# Reading a Binder Interface One Mutant at a Time

Target, Universal stress protein from Clavibacter (possibly one domain of it): MESPAPRADARPLLVGVDGSPASLVALDRAIVMARALDAPLRLVAAWQMPVQYSGSGIVDWSPEEFARTIVDDAVRARFGADVPAWLTTELHQGGAASVLIRLSREAQMLVVGSRGHGGFIGLLLGSVSSACAEHARCPVLVMHDEPAAAPTPAPPRVRTAVA
Binder, a 70-residue minibinder, as it starts: MKRRINITIIINKNIDEEMLKQLLKFLKKFIKSFKDDDNIEIQVIVKVDDKDLRKKYLQLIEEFYELLEQ

Computed backbone of the complex, before any changes:
Amino acid sequence: MESPAPRADARPLLVGVDGSPASLVALDRAIVMARALDAPLRLVAAWQMPVQYSGSGIVDWSPEEFARTIVDDAVRARFGADVPAWLTTELHQGGAASVLIRLSREAQMLVVGSRGHGGFIGLLLGSVSSACAEHARCPVLVMHDEPAAAPTPAPPRVRTAVA
Amino acid sequence: MKRRINITIIINKNIDEEMLKQLLKFLKKFIKSFKDDDNIEIQVIVKVDDKDLRKKYLQLIEEFYELLEQ
């Protein structure tokens, strides 16, 4: 089977998900963007074992399985049984920022939420978005969950700032 | 139906000119896909220390803004 050059801008979009409302908003936006670019979307969740972990009791909890549940629930809620071929779901062991920065080398853009859970699983927070902003190897799109309602209503706009 | 969409896009030192141009082409297509009653705010932040490169990227982004106004 011959595939012509990869789909236009065939480098995938990358989105990090930790189950927080902000990360799920980021996922929804990434889905719209992937469709607009006709590009694959990599949905990534990171997980780590706690630094101090006691297995002395029987524990049914697994950070990896919990991360899998978050991803599966997010995908099922949006696609049901009809998961599109352009969507890939991935679990990666490691800190969320470290994972996303590494994967960004092969992505055309990285989509993150402005906030995530404050917990220890699949963390996507201001610190993750900040580290990605500094170190990612592709443009970083930070999706803000907050209402855009400022004291002054404004039309759609794009503006630039230097930081 | 009215949606509020607020996006901050960050262009750091690892982003080359070709990546920026491709991003800007995407943004034009993406922004045009929204309906008139959507509220869209996009902020582009250039985090590049090299003054000549920063100026070049800001010029490309400014040209993009001008095209959006047409």

The site on the target combines a nonpolar floor with charged edges. Strand residues V140 to H144 and R157 to V162 lie beside helix residues R29 to L37 and the stretch from C132 to P139. The arginines R29, R137, R157 and R159 bring positive charge, while E134 and E146 bring negative charge.

The binder's first strand (I5 to I11) pairs with target V140 to H144, and its second (E41 to V46) pairs with target R157 to A161. Its two helices add side chains around these strands.

Nothing here was measured in a lab: the structures are computed, and each effect is a model's own judgement of the interface. Whether any of these designs really binds is unknown.

Each mutant is compared with the reference, the best design so far, and replaces it only if predicted to be better. Try to guess each answer before reading the result.

## 1. R4H and T8I

What happens when the binder's first strand trades a polar side chain for a greasy one? In the reference, T8 pairs with target V142 through its backbone and also hydrogen-bonds to target H144. R4, just before the strand, only grazes target R29 and P147 to A149. The replacements are R4H and T8I.

Result: the mutant is expected to hurt binding, so the reference stays. I8 keeps the backbone pairing and reaches target L123, but the hydrogen bond to H144 is gone. That loss may matter, since isoleucine's side chain cannot form one, though R4H could contribute too.

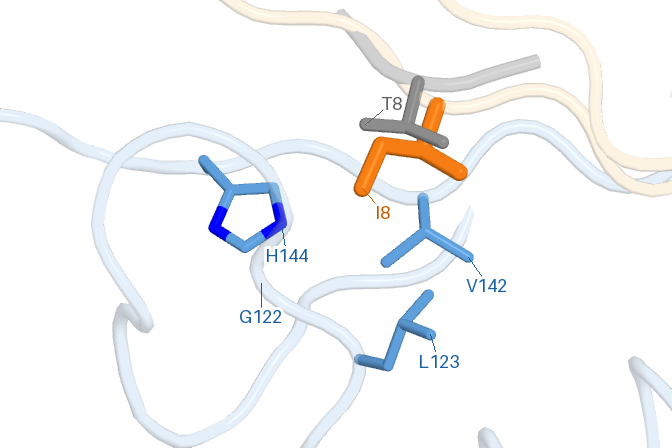
Close-up of T8I, with the old side chain in gray, the new one in orange and target residues G122, L123, V142 and H144 in blue. These views use one predicted model apiece and draw its polar contacts as dashes; the discussion ignores those that don't recur across predictions.

## 2. E41R and V46T

Can the second strand accept a reversed charge? E41 forms a salt bridge with target R159, and V46 pairs with target A161 through its backbone. The replacements are E41R and V46T.

Result: predicted affinity is lower, and neither replacement is kept. R41 has no lasting contact, T46 only brushes target T160 and A161, and neighboring I42 loses its backbone bonds to R157 and R159. A likely reason is that a positive side chain is poorly suited to a spot beside R159, but V46T is not tested separately.

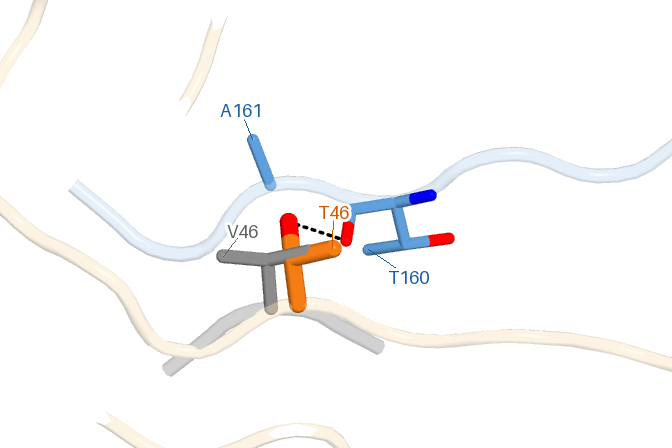
Close-up of V46T beside target residues T160 and A161.

## 3. M19E and F64V

Would an acid on the first helix find a partner? M19 lightly touches target R137, C138 and P139, while F64 on the second helix lightly touches target V158. The replacements are M19E and F64V.

Result: this mutant is strongly disfavored by the calculation, and the reference is unchanged. E19 does find a partner, forming a salt bridge with target R11. But the binder shifts, and I11 loses P139 while E41 loses R159. One new charge pair probably does not repay those losses; which replacement causes the shift is unclear.

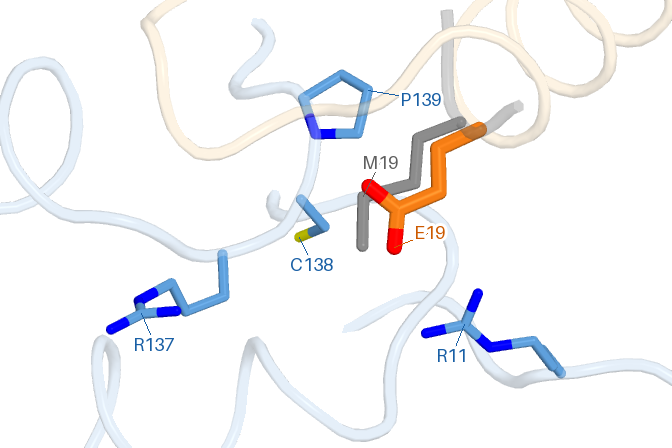
Close-up of M19E with target residues R11, R137, C138 and P139.

## 4. I10S, N14V and M19L

How much depends on the middle of the first strand? I10 rests against target A133 and pairs with V140 through its backbone. N14, in the following loop, uses its side chain to hydrogen-bond to the backbone of target H135 and A136. M19 makes its light contacts near P139. The replacements are I10S, N14V and M19L.

Result: the predicted effect is strongly negative, and the reference holds. The model no longer settles on a reliable placement, so new contacts cannot be read. Small, polar S10 suits a nonpolar patch poorly, and V14 cannot replace the asparagine's hydrogen bonds; either could be to blame.

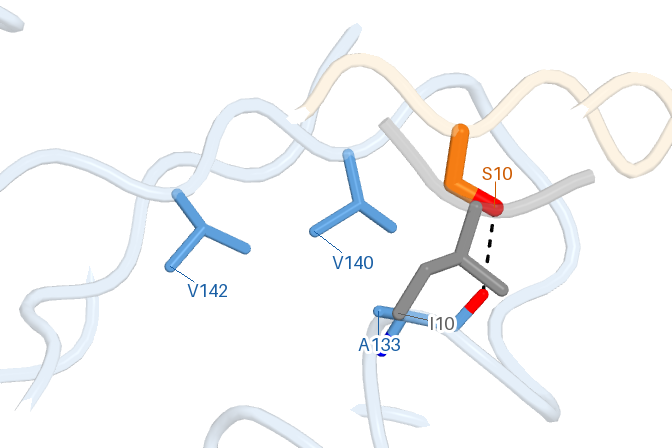
Close-up of I10S with target residues A133, V140 and V142.

## 5. Q22R and I45V

Does trimming a side chain at the edge of the second strand matter? I45 sits against target A163, and Q22 on the first helix lightly touches target D9. The replacements are Q22R and I45V.

Result: the calculation disfavors the pair, which is dropped. V45 makes only light contact with A161 and A163, and R22 ends up near target R11. Less packing and two positive charges close together are both plausible causes, and the mutant cannot separate them.

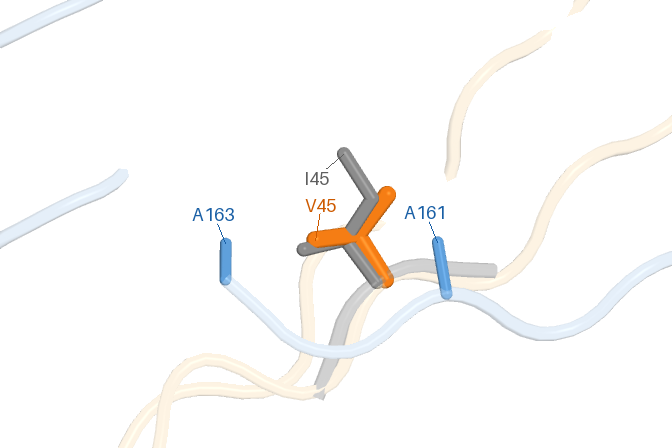
Close-up of I45V with target residues A161 and A163.

## 6. N6D and K13R

Is a negative charge welcome beside a histidine? N6 pairs with target H144 through its backbone and also rests against it. K13, in the loop after the strand, has no lasting target contact. The replacements are N6D and K13R.

Result: binding is predicted to weaken, so N6 and K13 remain. D6 keeps both of N6's contacts, yet the binder shifts: I11 leaves P139, and I42 loses V158 and its bond to R157. The local contacts do not explain why.

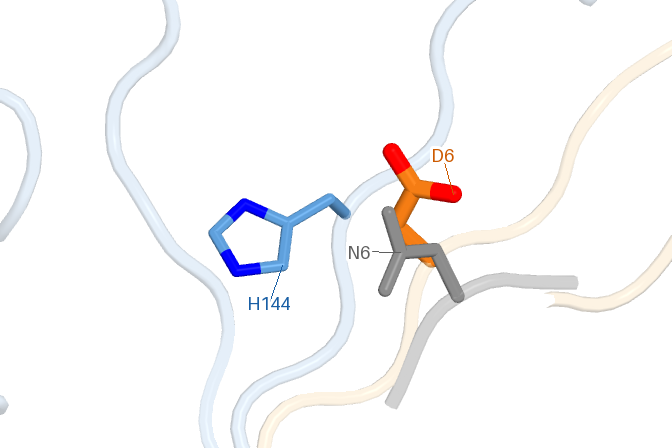
Close-up of N6D beside target residue H144.

## 7. I10A and L68Y

If position 10 stays nonpolar but shrinks, is that enough? I10 again covers A133 and pairs with V140, while L68, near the binder's end, lightly touches target V158. The replacements are I10A and L68Y.

Result: the mutant is expected to hurt, and the reference stands. A10 keeps the contact with A133 and the backbone bond, but I9 loses L141, I11 loses P139 and E41 loses R159. Alanine's smaller side chain probably fills the site less well, though Y68, which has no lasting contact, may share the blame.

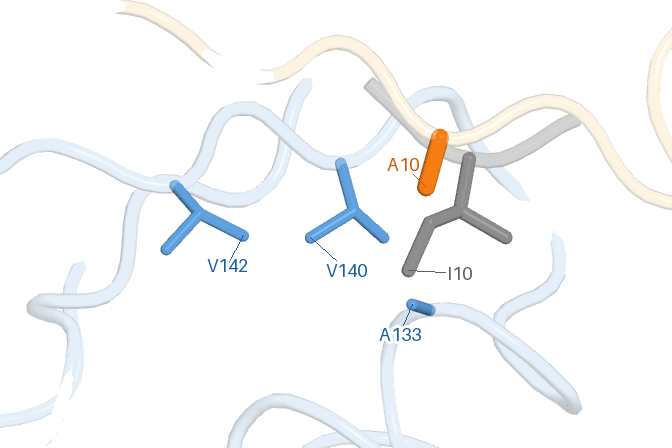
Close-up of I10A with target residues A133, V140 and V142.

## 8. I9L and E41D

Is keeping the charge at position 41 sufficient if the side chain is shorter? E41 forms its salt bridge with target R159, and I9 rests against target L141. The replacements are I9L and E41D.

Result: predicted affinity is much lower, and the reference does not change. L9 still covers L141, but D41 touches nothing steadily, and I42 loses V158 and its backbone bond to R157. Aspartate is one carbon shorter than glutamate, which may leave its charge out of reach.

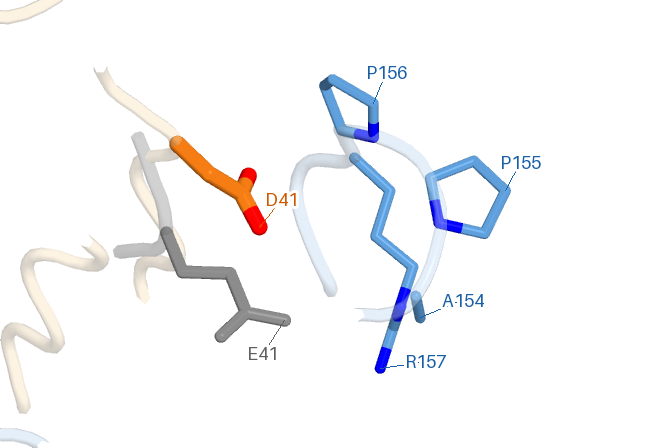
Close-up of E41D, with the old binder laid onto the new pose, near target residues A154, P155, P156 and R157.

## 9. I42V and Y65I

What does the tyrosine on the second helix contribute? Y65 packs against target V158, R159 and T160, and its side chain hydrogen-bonds to the backbone of R159 and T160. I42 pairs with R157 and R159 and covers V158. The replacements are I42V and Y65I.

Result: the predicted effect is negative, so both original residues stay. I65 touches only T160, and V42 keeps its backbone bonds but loses V158. Losing the tyrosine's hydrogen bonds is a likely cost, though the smaller V42 may add to it.

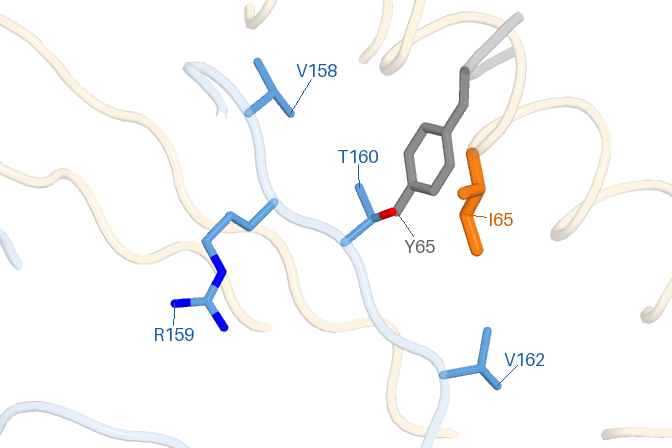
Close-up of Y65I with target residues V158, R159, T160 and V162.

## 10. L23F and F30I

What if an aromatic ring appears at one point on the first helix and disappears from another? L23 packs against target P139, and F30 against target M33. The replacements are L23F and F30I.

Result: the mutant is favored by the calculation and becomes the new reference. F23 now covers M109, P139 and L141, while I30 reaches M33, L37 and M109. Broader nonpolar contact is the likely reason, although some contacts are lost elsewhere and the two replacements are not tested apart.

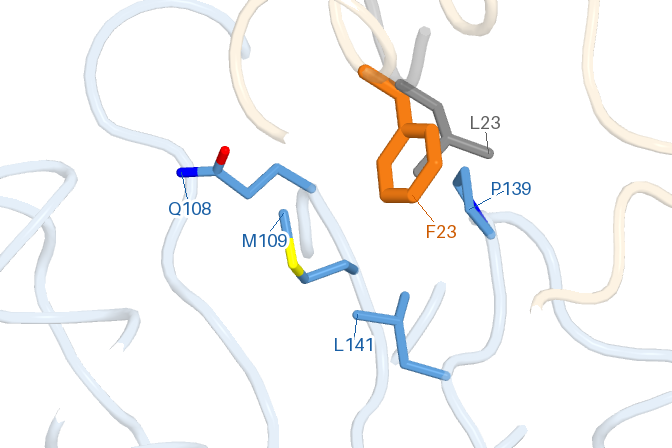
Close-up of L23F with target residues Q108, M109, P139 and L141.

## 11. I9T and F34W

The reference now carries F23 and I30. Can it take a more polar strand residue along with a larger ring? I9 lightly touches target V140 and L141, and F34, just past the first helix, packs against target R29. The replacements are I9T and F34W.

Result: predicted affinity drops, and the reference is retained. T9 keeps the same light contacts, while W34 moves from R29 to V32 and M33. Threonine's polarity may suit the nonpolar strand less well, but W34 could equally be responsible.

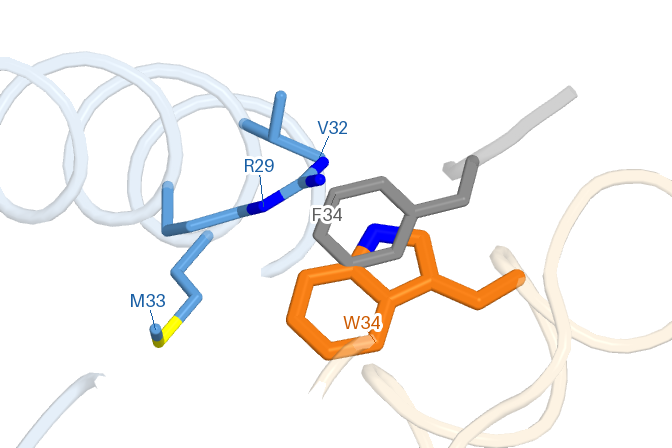
Close-up of F34W with target residues R29, V32 and M33.

## 12. N6I, K13L and V44Y

Does adding nonpolar bulk in several places help? N6 pairs with and rests against target H144, K13 has no lasting contact, and V44 lightly touches target V158 and R159. The replacements are N6I, K13L and V44Y.

Result: the combination is expected to hurt and goes no further. Y44 actually gains packing on V158 and a backbone bond to R159, and I6 keeps N6's contacts. T8, however, loses its hydrogen bond to H144. The contacts do not show which replacement is at fault.

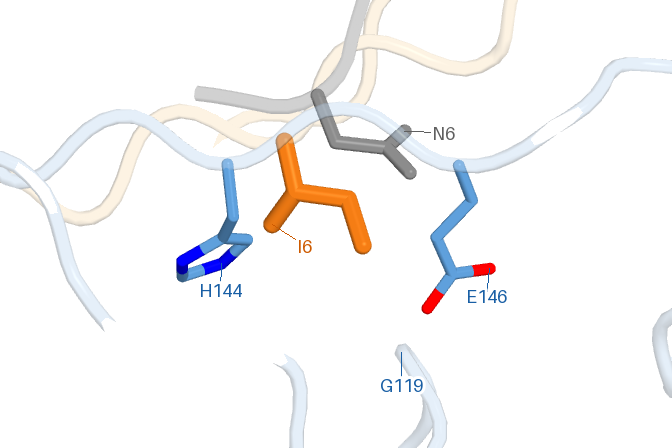
Close-up of N6I with target residues G119, H144 and E146.

## 13. K47D and I61V

How much is a salt bridge at the rim worth? K47 forms one with target E134, and I61 on the second helix packs against target V158. The replacements are K47D and I61V.

Result: the calculation sees essentially no change, so the reference stays as it is. Both positions lose their steady contacts, and D47 places a negative charge where the lysine had faced E134. Perhaps these contacts contribute little, or the two effects offset each other.

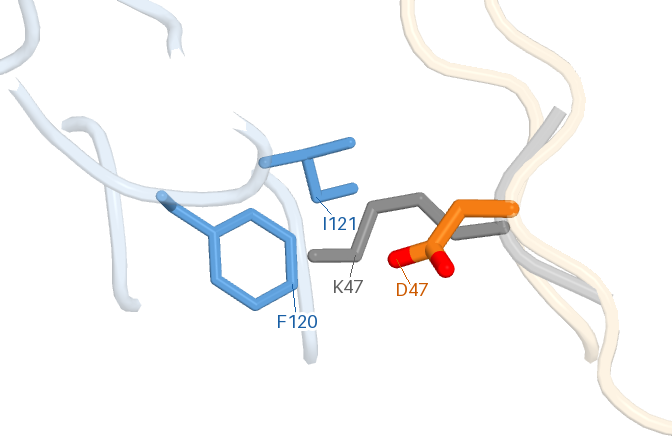
Close-up of K47D, with the old binder laid onto the new pose, near target residues F120 and I121.

## 14. I7L and I10L

Are leucine and isoleucine interchangeable on the first strand? I7 covers target L141 and M143, and I10 covers A133 and V140 while pairing with V140. The replacements are I7L and I10L.

Result: the predicted effect is heavily negative, and both isoleucines remain. L7 and L10 keep the old contacts, and L10 even adds V142, but K47 loses E134 and L58 loses T160. The two side chains are equal in size but branch differently, so shape may be the problem.

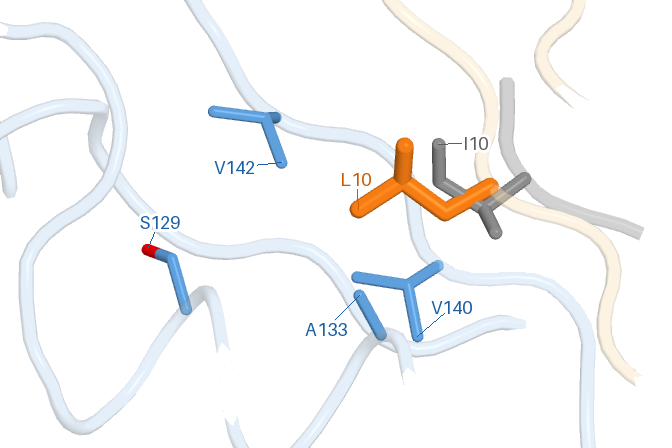
Close-up of I10L with target residues S129, A133, V140 and V142.

## 15. F26I and L58F

Can the ring on the first helix give way to a branched side chain while the second helix gains a ring? F26 packs against target L37, Q108 and M109, and L58 against target T160. The replacements are F26I and L58F.

Result: this mutant is disfavored, and the reference continues. I26 reaches only L37, F58 has no lasting contact, and the binder shifts, with I11 losing P139. The shorter I26 probably covers less of the target, though L58F may also contribute.

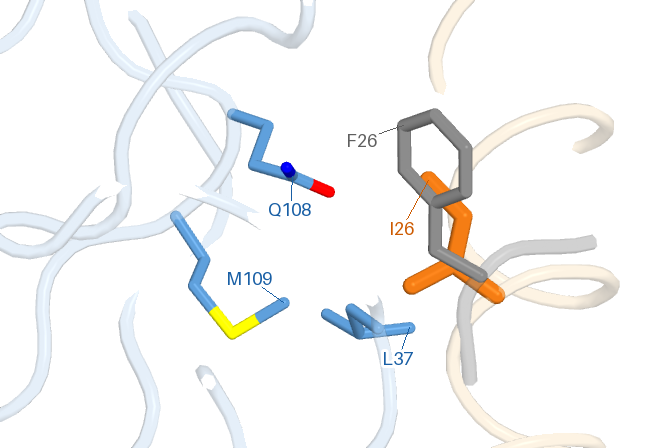
Close-up of F26I with target residues L37, Q108 and M109.

## 16. F26M, V44I and Y65I

What if position 26 receives a long, flexible side chain instead? F26 covers L37, Q108 and M109, V44 lightly touches V158 and R159, and Y65 in this reference packs only on V158. The replacements are F26M, V44I and Y65I.

Result: the mutant is expected to help and becomes the reference. M26 keeps all of F26's contacts, I44 packs on V158 and pairs with R159 and A161, and I65 touches V158 and R159. Fuller nonpolar contact along the second strand is a plausible reason, with credit shared among the three.

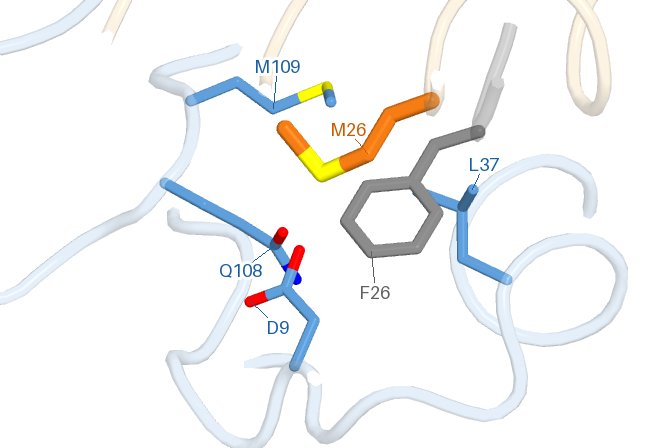
Close-up of F26M with target residues D9, L37, Q108 and M109.

## The final design

The last mutant is the best overall and is predicted to be better than the starting design. It differs by L23F, F26M, F30I, V44I and Y65I.

Final binder: MKRRINITIIINKNIDEEMLKQFLKMLKKIIKSFKDDDNIEIQIIVKVDDKDLRKKYLQLIEEFIELLEQ

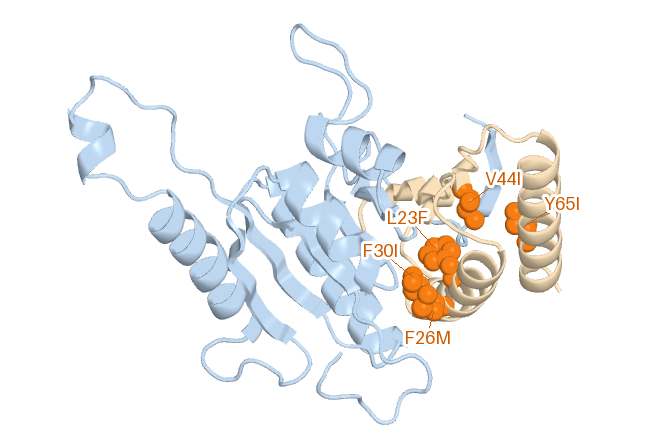
The whole final complex, with the target in pale blue, the binder in pale orange and the side chains that differ from the start as orange spheres.

## What this target wants from a binder

The predictions favor a first strand that pairs with V140 to H144 and keeps isoleucine at position 10. Serine, alanine and leucine there all came in disfavored mutants, though always with companions. Isoleucine also looks preferable at 9, and T8 and N6 are best left alone, even though the contacts at N6 do not explain why.

On the first helix, the nonpolar surface around L37, M109 and P139 favors broad, greasy side chains: phenylalanine at 23, methionine at 26 and isoleucine at 30. On the second strand, isoleucine at 44 appears in the best design, while tyrosine there came in a disfavored mutant.

Position 65 depends on context: isoleucine was part of a losing mutant when the tyrosine was hydrogen-bonding, and part of a winning one when it was not. At 41, glutamate is the safer choice opposite R159, although the final interface shows no steady salt bridge there. The rim at 47 seems more tolerant.

The predictions advise against polar or undersized side chains over A133 and V140, and against added positive charge near the target's arginines. They also warn that keeping a contact does not guarantee a better design.